Target, a SiaC family regulatory phosphoprotein domain-containing protein from Bacteroidota: MDILNISGTEDTPSVTLDKSKGVFEISGRSLPEDAAGFFKPVLSWIEAYKDQSNPATNLQVKLEYFNTASSKLILDILTKFEKIQGAKIIWYHFSDDEDMKEAGQEFSELVEIPFEFKSM

Starting nanobody, numbered sequentially along the chain: EVQLLESGGGEVQPGGSLRLSCAASGFTLSKYSMHWYRQAPGKQREWVSTITRGGSTNYAESVKGRFTISRDNAKNTLYLQMSSLRAEDTAVYYCARSSIVLPGYLVWGQGTLVTVKP

In silico complex, binder last:
């Protein structure tokens, strides 16, 4: 299946979804003007991936910031990963960013998928 | 696992007092806005009181001056001190936690019944 590469900007995250290399990463800042439009190709890629998923899938979430509109789409992404056998979320936060760590903890309460927390 | 467990409900005479407790587990209570709600039989659930992360308190008009919300961070427990109770205060009382990631979403406890006998 095709690789999804979205280059990040100051206000939109970088996304790399590569089945063959086993790289699943979202990073940067998420304040898109149209969050639904920005994340639509990401959600579509994951939907196609679930039917041919790798034995292990580790989604690396390296967000420095996200707004409320992005929060809803992040939950949609995580909900799709619930359906993927062997999926795990690696949630990154700066060591001094308690708010980002707590956001990750709350997302882990809202979905049934293992989380691992790392500082960056 | 996040849990909110209310206790301290019971029967009381008009003018009496009760203290409700809400024991929180799976999260640090002081990092969230916490609330009390109540639901009388056949009525919609209504907001009673809030304590914010910073410790500010607010009350529904119907309970101002009679109810006090507080917390004990060392015990990870939320309280509602109720005094001058009236028959209209009869309800199931619920502890609730705000969401950081989904504004407006609440995590609920199971509730504790308060009955003020006529």
């Amino acid at each position: 299946m095709d690789i999804l590469n979205i280059s990040g900007t100051e206000d939109t995250p970088s996304v790399t979804l590569d089945k063959s290399k086993g790289v699943f990463e979202i990073s940067g800042r998420s304040l898109p003007e149209d969050a639904a439009g920005f994340f639509k190709p990401v959600l579509s890629w994951i939907e196609a991936y679930k039917d041919q998923s790798n034995p292990a899938t580790n989604l690396q979430v390296k967000l420095e910031y996200f707004n409320t509109a992005s929060s809803k789409l992040i939950l949609d992404i995580l909900t799709k990963f619930e359906k993927i056998q062997g999926a795990k979320i690696i949630w990154y936060h700066f060591s001094d960013d308690e708010d980002m760590k707590e956001a990750g903890q709350e997302f882990s309460e809202l979905v049934e998928i293992p989380f691992e927390f790392k500082s960056m | 696992e996040v849990q909110l467990l209310e206790s301290g409900g019971g029967e009381v005479q008009p003018g009496g007092s009760l203290r409700l407790s809400c024991a929180a587990s799976g999260f640090t209570l002081s990092k969230y806005s916490m609330h009390w709600y109540r639901q009388a039989p056949g009525k919609q659930r209504e907001w009673v009181s809030t304590i914010t992360r910073g410790g500010s308190t607010n009350y529904a008009e119907s309970v101002k001056g009679r109810f006090t919300i507080s917390r004990d961070n060392a015990k990870n427990t939320l309280y509602l001190q109720m005094s001058s109770l009236r028959a209209e205060d009869t309800a199931v009382y619920y502890c609730a936690r705000s969401s950081i990631v989904l504004p407006g979403y609440l995590v609920w406890g199971q509730g504790t019944l308060v009955t003020v006998k006529p």

All structures and binding effects described here were computed, and none was measured.

## Step 1: I100K+V101G

In the binder's CDR3, I100 and V101 hydrogen-bonded through their backbones to target E106. V101 also bonded to target S71 and packed against A103, E106 and F107. Relative to the starting design, which served as the initial reference, I100K+V101G was predicted to weaken binding. No reliable bound structure emerged. Glycine may have removed useful packing and loosened the loop, but its effect could not be separated from that of the lysine.

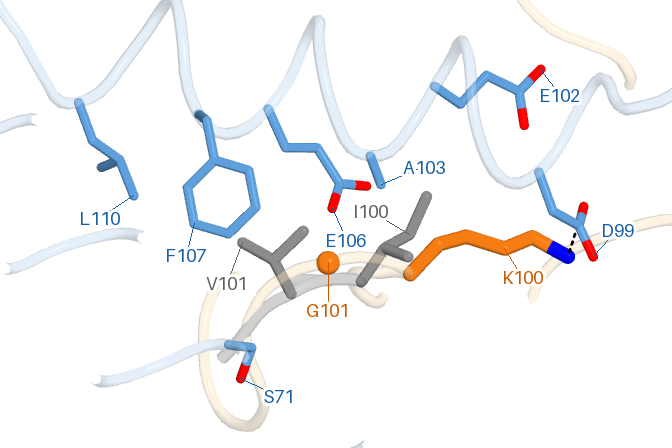
I100K+V101G near target S71, A103, E106 and F107, with old side chains in gray, new ones in orange and target residues in blue. Only one of the repeated predictions is pictured each time, with dashes for its possible hydrogen bonds; the text goes by what most predictions agree on, which may be fewer bonds.

## Step 2: R97K+S99K

Lysines replaced CDR3 residues R97, which formed salt bridges with target E106 and E109, and S99, which hydrogen-bonded to E106. Binding was predicted to weaken, and the reference was unchanged. The nanobody could not be placed with confidence, suggesting that extra positive charge near these glutamates was not enough without suitable side-chain geometry.

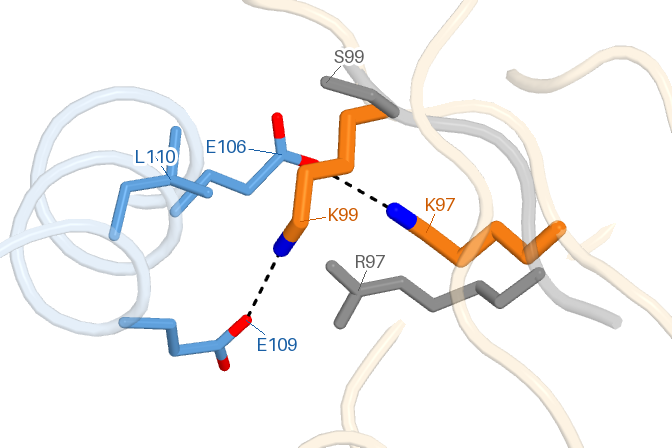
R97K+S99K beside target E106, E109 and L110.

## Step 3: R97H

Binder R97, the partner of target E106 and E109, was changed on its own to histidine. The mutation was predicted to weaken binding and was dropped. The binding mode became uncertain. Histidine is shorter than arginine and mostly uncharged at neutral pH, so it probably could not sustain the salt bridges.

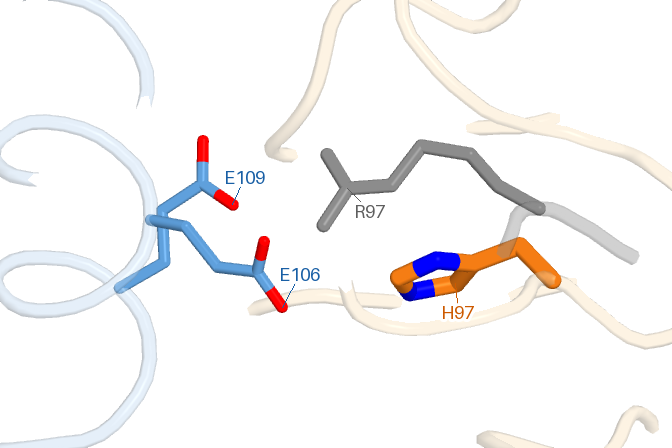
R97H with target E106 and E109.

## Step 4: V101R

Arginine replaced binder V101, whose side chain rested on target A103, E106 and F107. The prediction was for weaker binding, so valine stayed. No dependable complex was obtained. A long, charged side chain may have been hard to accommodate against the nonpolar alanine and phenylalanine, despite the acidic residues around them.

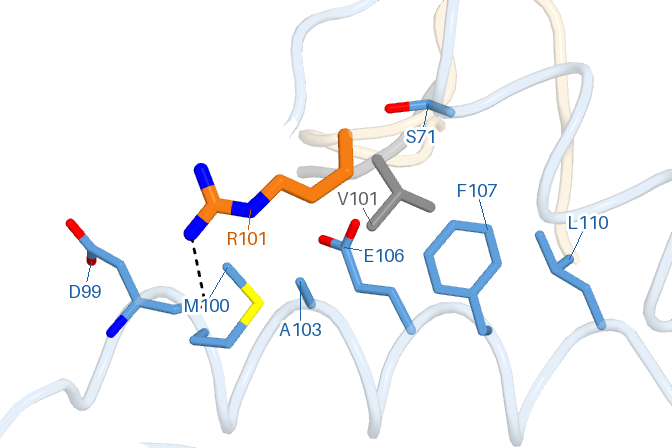
V101R among target S71, D99, A103, E106 and F107.

## Step 5: K31R+S99Y

This step changed K31 in CDR1, which formed salt bridges with target E98 and E102, and S99 in CDR3, which hydrogen-bonded to target E106. Together, the mutations were predicted to strengthen binding, and the design became the reference.

R31 kept the bridge to E102, while Y99 lay across target E106, E109 and L110. Binder L102 shifted from target L110 toward S71, and binder Y105 reached target L75. Binder R97 lost its bridge to E106, and P103 moved off target T68. The broad contact of the tyrosine ring with the helix plausibly outweighed these losses, although neither mutation was tested alone.

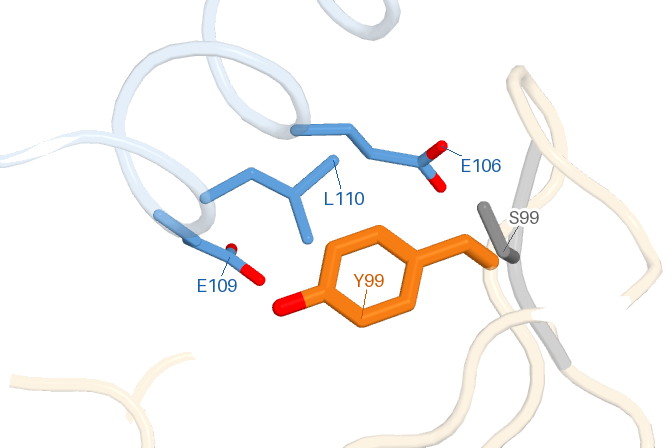
S99Y alongside target E106, E109 and L110.

## Step 6: V101I

Binder V101, still against target A103, E106 and F107, was enlarged to isoleucine. Predicted binding was essentially unchanged, and the mutation was not retained. I101 reproduced the packing and backbone hydrogen bonds of valine. Elsewhere, binder R31 gained packing with target E102, and binder L102 lost it with target L75. The site appeared to tolerate the extra carbon without benefiting from it.

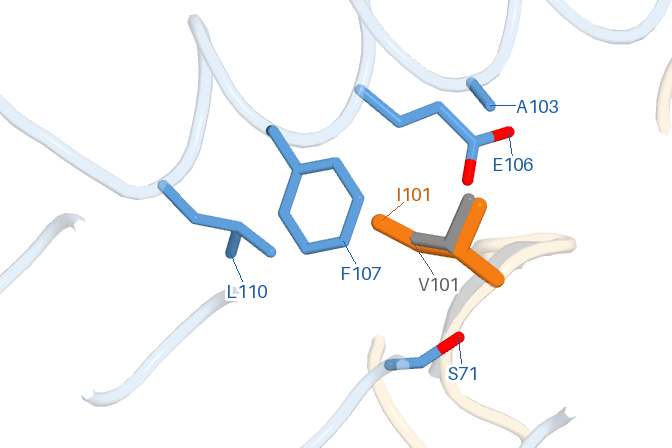
V101I with target S71, A103, E106 and F107.

## Step 7: Y99K

Binder Y99, which covered target E106, E109 and L110, was replaced by lysine. This was predicted to weaken binding greatly, and tyrosine was kept. The model yielded no trustworthy arrangement of the two proteins. Despite the neighboring glutamates, the position seemed to favor a broad packing surface over a positive charge.

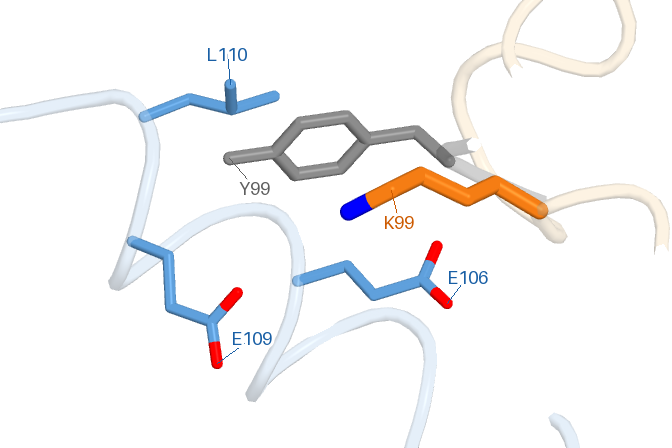
Y99K next to target E106, E109 and L110.

## Step 8: R97Y+Y105V

In the reference CDR3, R97 formed a salt bridge with target E109, and Y105 leaned on target L75 and L110. Replacing both was predicted to weaken binding, and the pair was discarded. Neither Y97 nor V105 held a consistent contact. Binder V2 and Y99 also lost their packing with target E109, as did L102 with target L75, although binder R53 gained a bridge to target D99. The missing charge, the short reach of valine, or both could have been responsible.

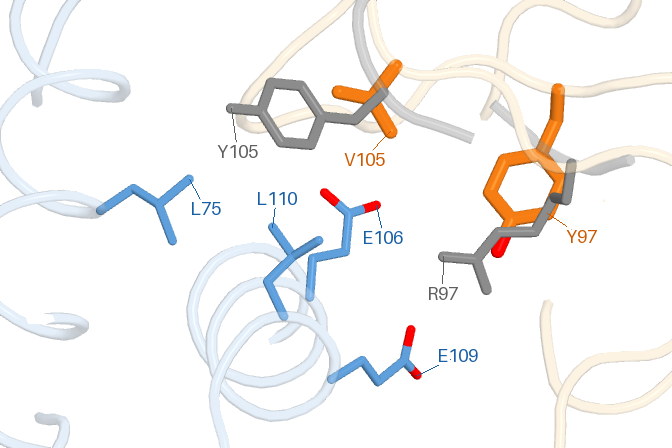
R97Y+Y105V near target L75, E106, E109 and L110.

## Step 9: R97G

Glycine removed the side chain of binder R97, which had paired with target E109. Much weaker binding was predicted, leaving the reference as it was. The docked orientation was no longer well defined. Together with R97H, this pointed to the arginine as an electrostatic anchor, though glycine may also have made the base of CDR3 too flexible.

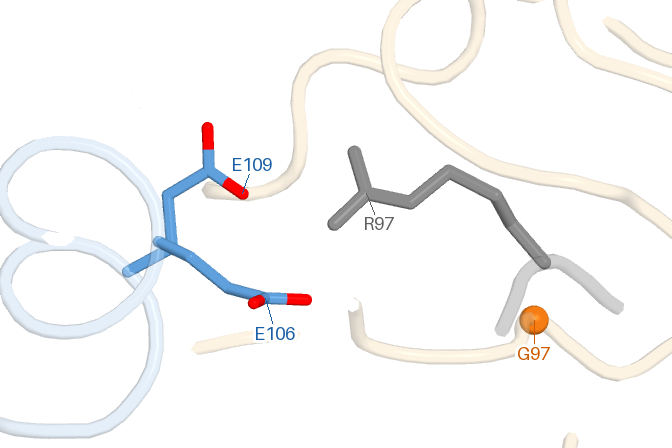
R97G beside target E106 and E109.

## Step 10: V101D

Aspartate took the place of binder V101 against target A103, E106 and F107. It was predicted to weaken binding and was not carried forward. D101 kept the backbone hydrogen bonds and the contact with A103, but no longer packed against E106 or F107; binder L102 now touched the latter. The new carboxylate sat close to that of target E106, so repulsion and poorer nonpolar packing were the likely costs.

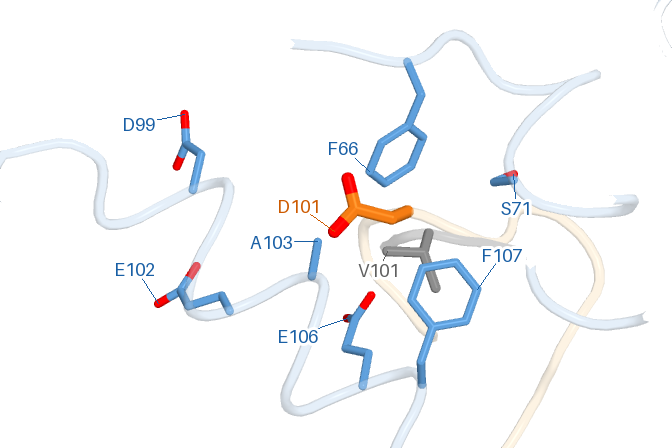
V101D among target S71, A103, E106 and F107.

## Step 11: I100L

Binder I100, which packed against target E106 and hydrogen-bonded to it through the backbone, was exchanged for leucine. The exchange had little effect on predicted binding, and isoleucine remained. L100 made the same contacts, and binder R31 gained a salt bridge with target D99. Side-chain branching probably mattered little where the hydrogen bond came from the main chain.

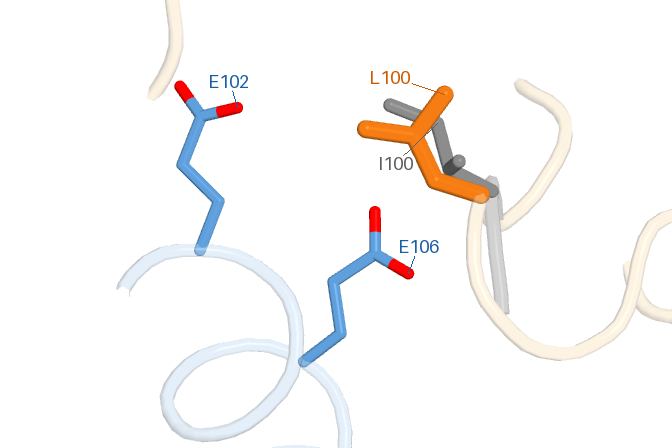
I100L with target E102 and E106.

## Step 12: V101F

An aromatic ring was introduced at binder V101, the residue facing target A103, E106 and F107. Binding was predicted to stay about the same, so the reference stood. F101 preserved the backbone hydrogen bonds but traded contact with target F107 for D99 and E102. Binder L102 picked up target F107 and L110, and binder P103 regained target T68. The loop apparently absorbed the larger residue by redistributing its packing.

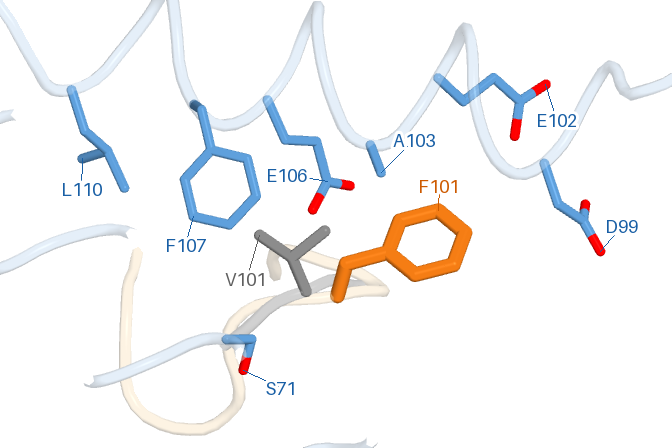
V101F near target S71, D99, E102, A103, E106 and F107.

## Step 13: Y105L

Leucine replaced binder Y105, which contacted target L75 and L110. The mutation was predicted to strengthen binding and joined K31R+S99Y in the reference. L105 touched only L110, while in CDR1, R31 gained packing with target E98 and E102 and a salt bridge with D99. Leucine may have suited the nonpolar patch while letting the nanobody settle differently, but its own contacts did not explain the gain.

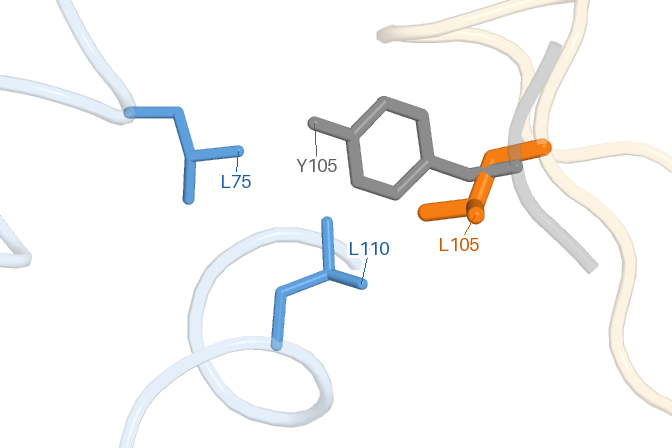
Y105L beside target L75 and L110.

## Step 14: Y32K

Y32 in CDR1, which hydrogen-bonded to target E106 and rested against it, was changed to lysine. A large strengthening of binding was predicted, and this design became the reference. K32 formed a salt bridge with E106, while binder V101 lost a contact with target F66. The likely benefit was a charged partner for E106, whose bridge to binder R97 had been lost in step 5.

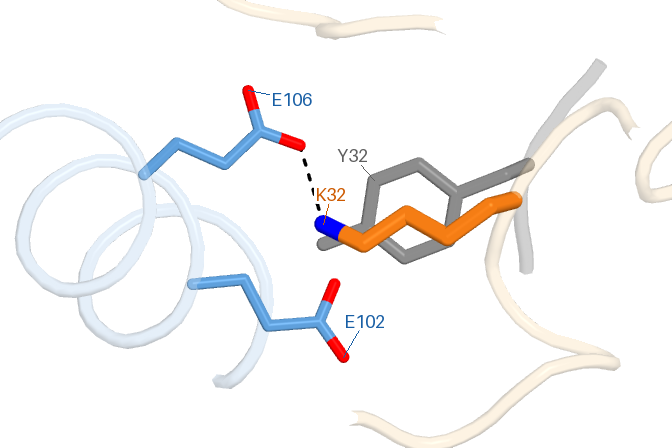
Y32K with target E102 and E106.

## Step 15: R53F+L102F

Phenylalanines replaced R53 in CDR2, which formed a salt bridge with target D99, and L102 in CDR3, which packed against target K72 and L75. The combination was predicted to weaken binding and was set aside. F53 made no persistent contact, whereas F102 extended its packing to target S71, F107 and L110. Binder V101 regained target F66, and Y99 lost its packing with target E109. Losing the salt bridge may have outweighed the added nonpolar contact, although the mutations were not separated.

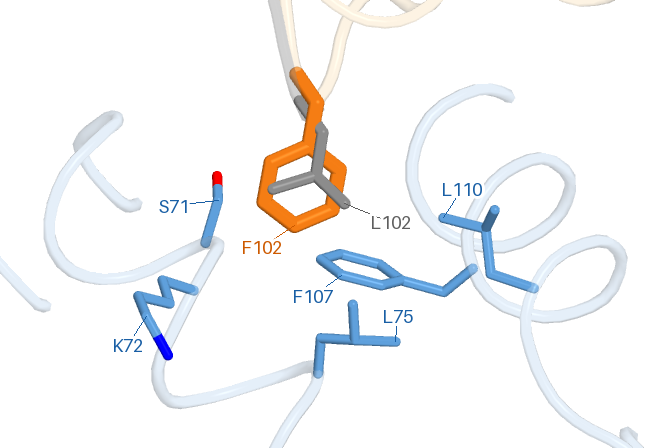
L102F among target S71, K72, L75, F107 and L110.

## Step 16: R31K+Y99N

Binder R31, which bridged to target D99 and E102 and touched E98, was returned to lysine. Binder Y99, which spanned target E106, E109 and L110 and hydrogen-bonded to E109, became asparagine. Binding was predicted to weaken sharply, and neither mutation was kept. K31 bridged to target E98 and E102, and binder K32 added a bridge to E102, but N99 touched only E106. Because CDR1 remained well paired, loss of the ring was the likelier cause, though this step did not isolate it.

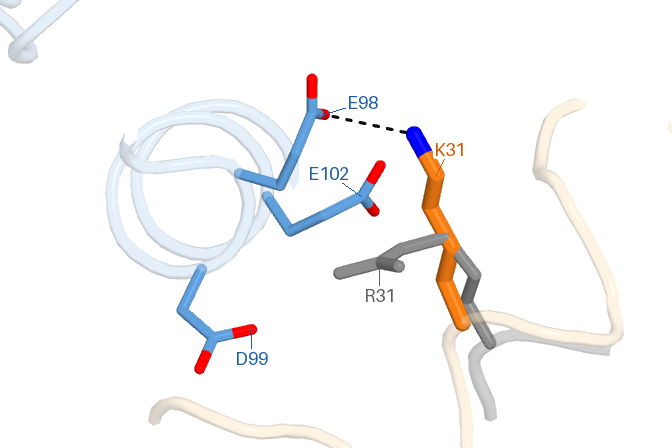
R31K next to target E98, D99 and E102.

## Step 17: R97H+V101T

Histidine replaced binder R97, the partner of target E109, and threonine replaced binder V101 against target A103, E106 and F107. These mutations were predicted to weaken binding substantially and were rejected. H97 only grazed E109, and binder R31 lost contact with target E98. T101 kept the backbone bonds, added a hydrogen bond to E106 and packed against target F66, A103 and F107. The lost salt bridge was a plausible cause, consistent with step 3, but a penalty from the more polar threonine could not be excluded.

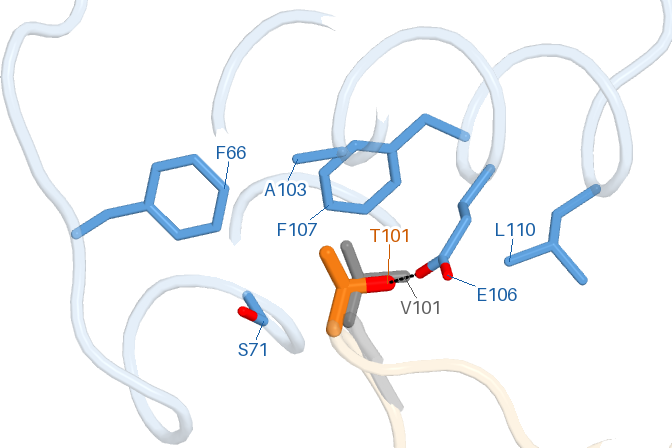
V101T near target F66, S71, A103, E106 and F107.

## Final design and target preferences

The best design was the reference from step 14, carrying K31R+Y32K+S99Y+Y105L. It was predicted to bind much more strongly than the starting nanobody, with a confidently modelled interface.

Final sequence: EVQLLESGGGEVQPGGSLRLSCAASGFTLSRKSMHWYRQAPGKQREWVSTITRGGSTNYAESVKGRFTISRDNAKNTLYLQMSSLRAEDTAVYYCARSYIVLPGLLVWGQGTLVTVKP

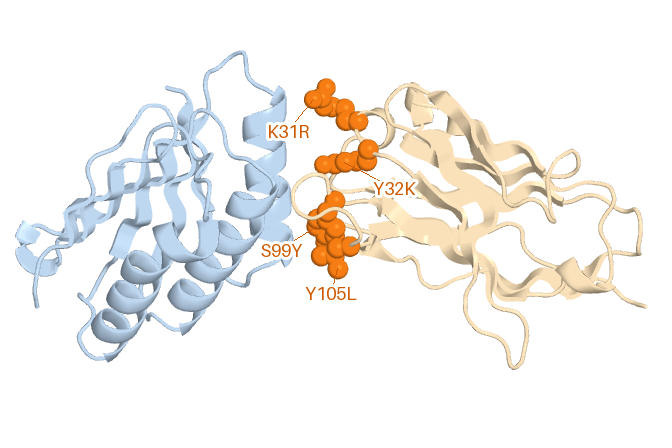
The final complex, with the target in pale blue, the binder in pale orange and the side chains of K31R+Y32K+S99Y+Y105L as orange spheres.

The predictions favored a binder that met the target's acidic helical face with well-placed positive charges: R31 for target D99 and E102, K32 for E106, R53 for D99, and R97 for E109. Single mutations supported K32 and R97, whereas the evidence for R31 and R53 came from contacts and paired mutations.

Alongside these charges, the predictions favored uncharged packing residues in CDR3. These were tyrosine at 99 across target E106, E109 and L110, isoleucine or leucine at 100, and leucine at 105 against target L110. Binder position 101 accepted valine, isoleucine or phenylalanine, with its backbone bonded to target S71 and E106, while binder L102 covered target K72 and L75.

The predictions disfavored replacing binder R97, putting lysine at 99, or placing either charge at 101, and extra bulk at 101 brought no gain. Added positive charge was thus expected to help where it could pair directly with a carboxylate, but not where it displaced the packing residues of CDR3.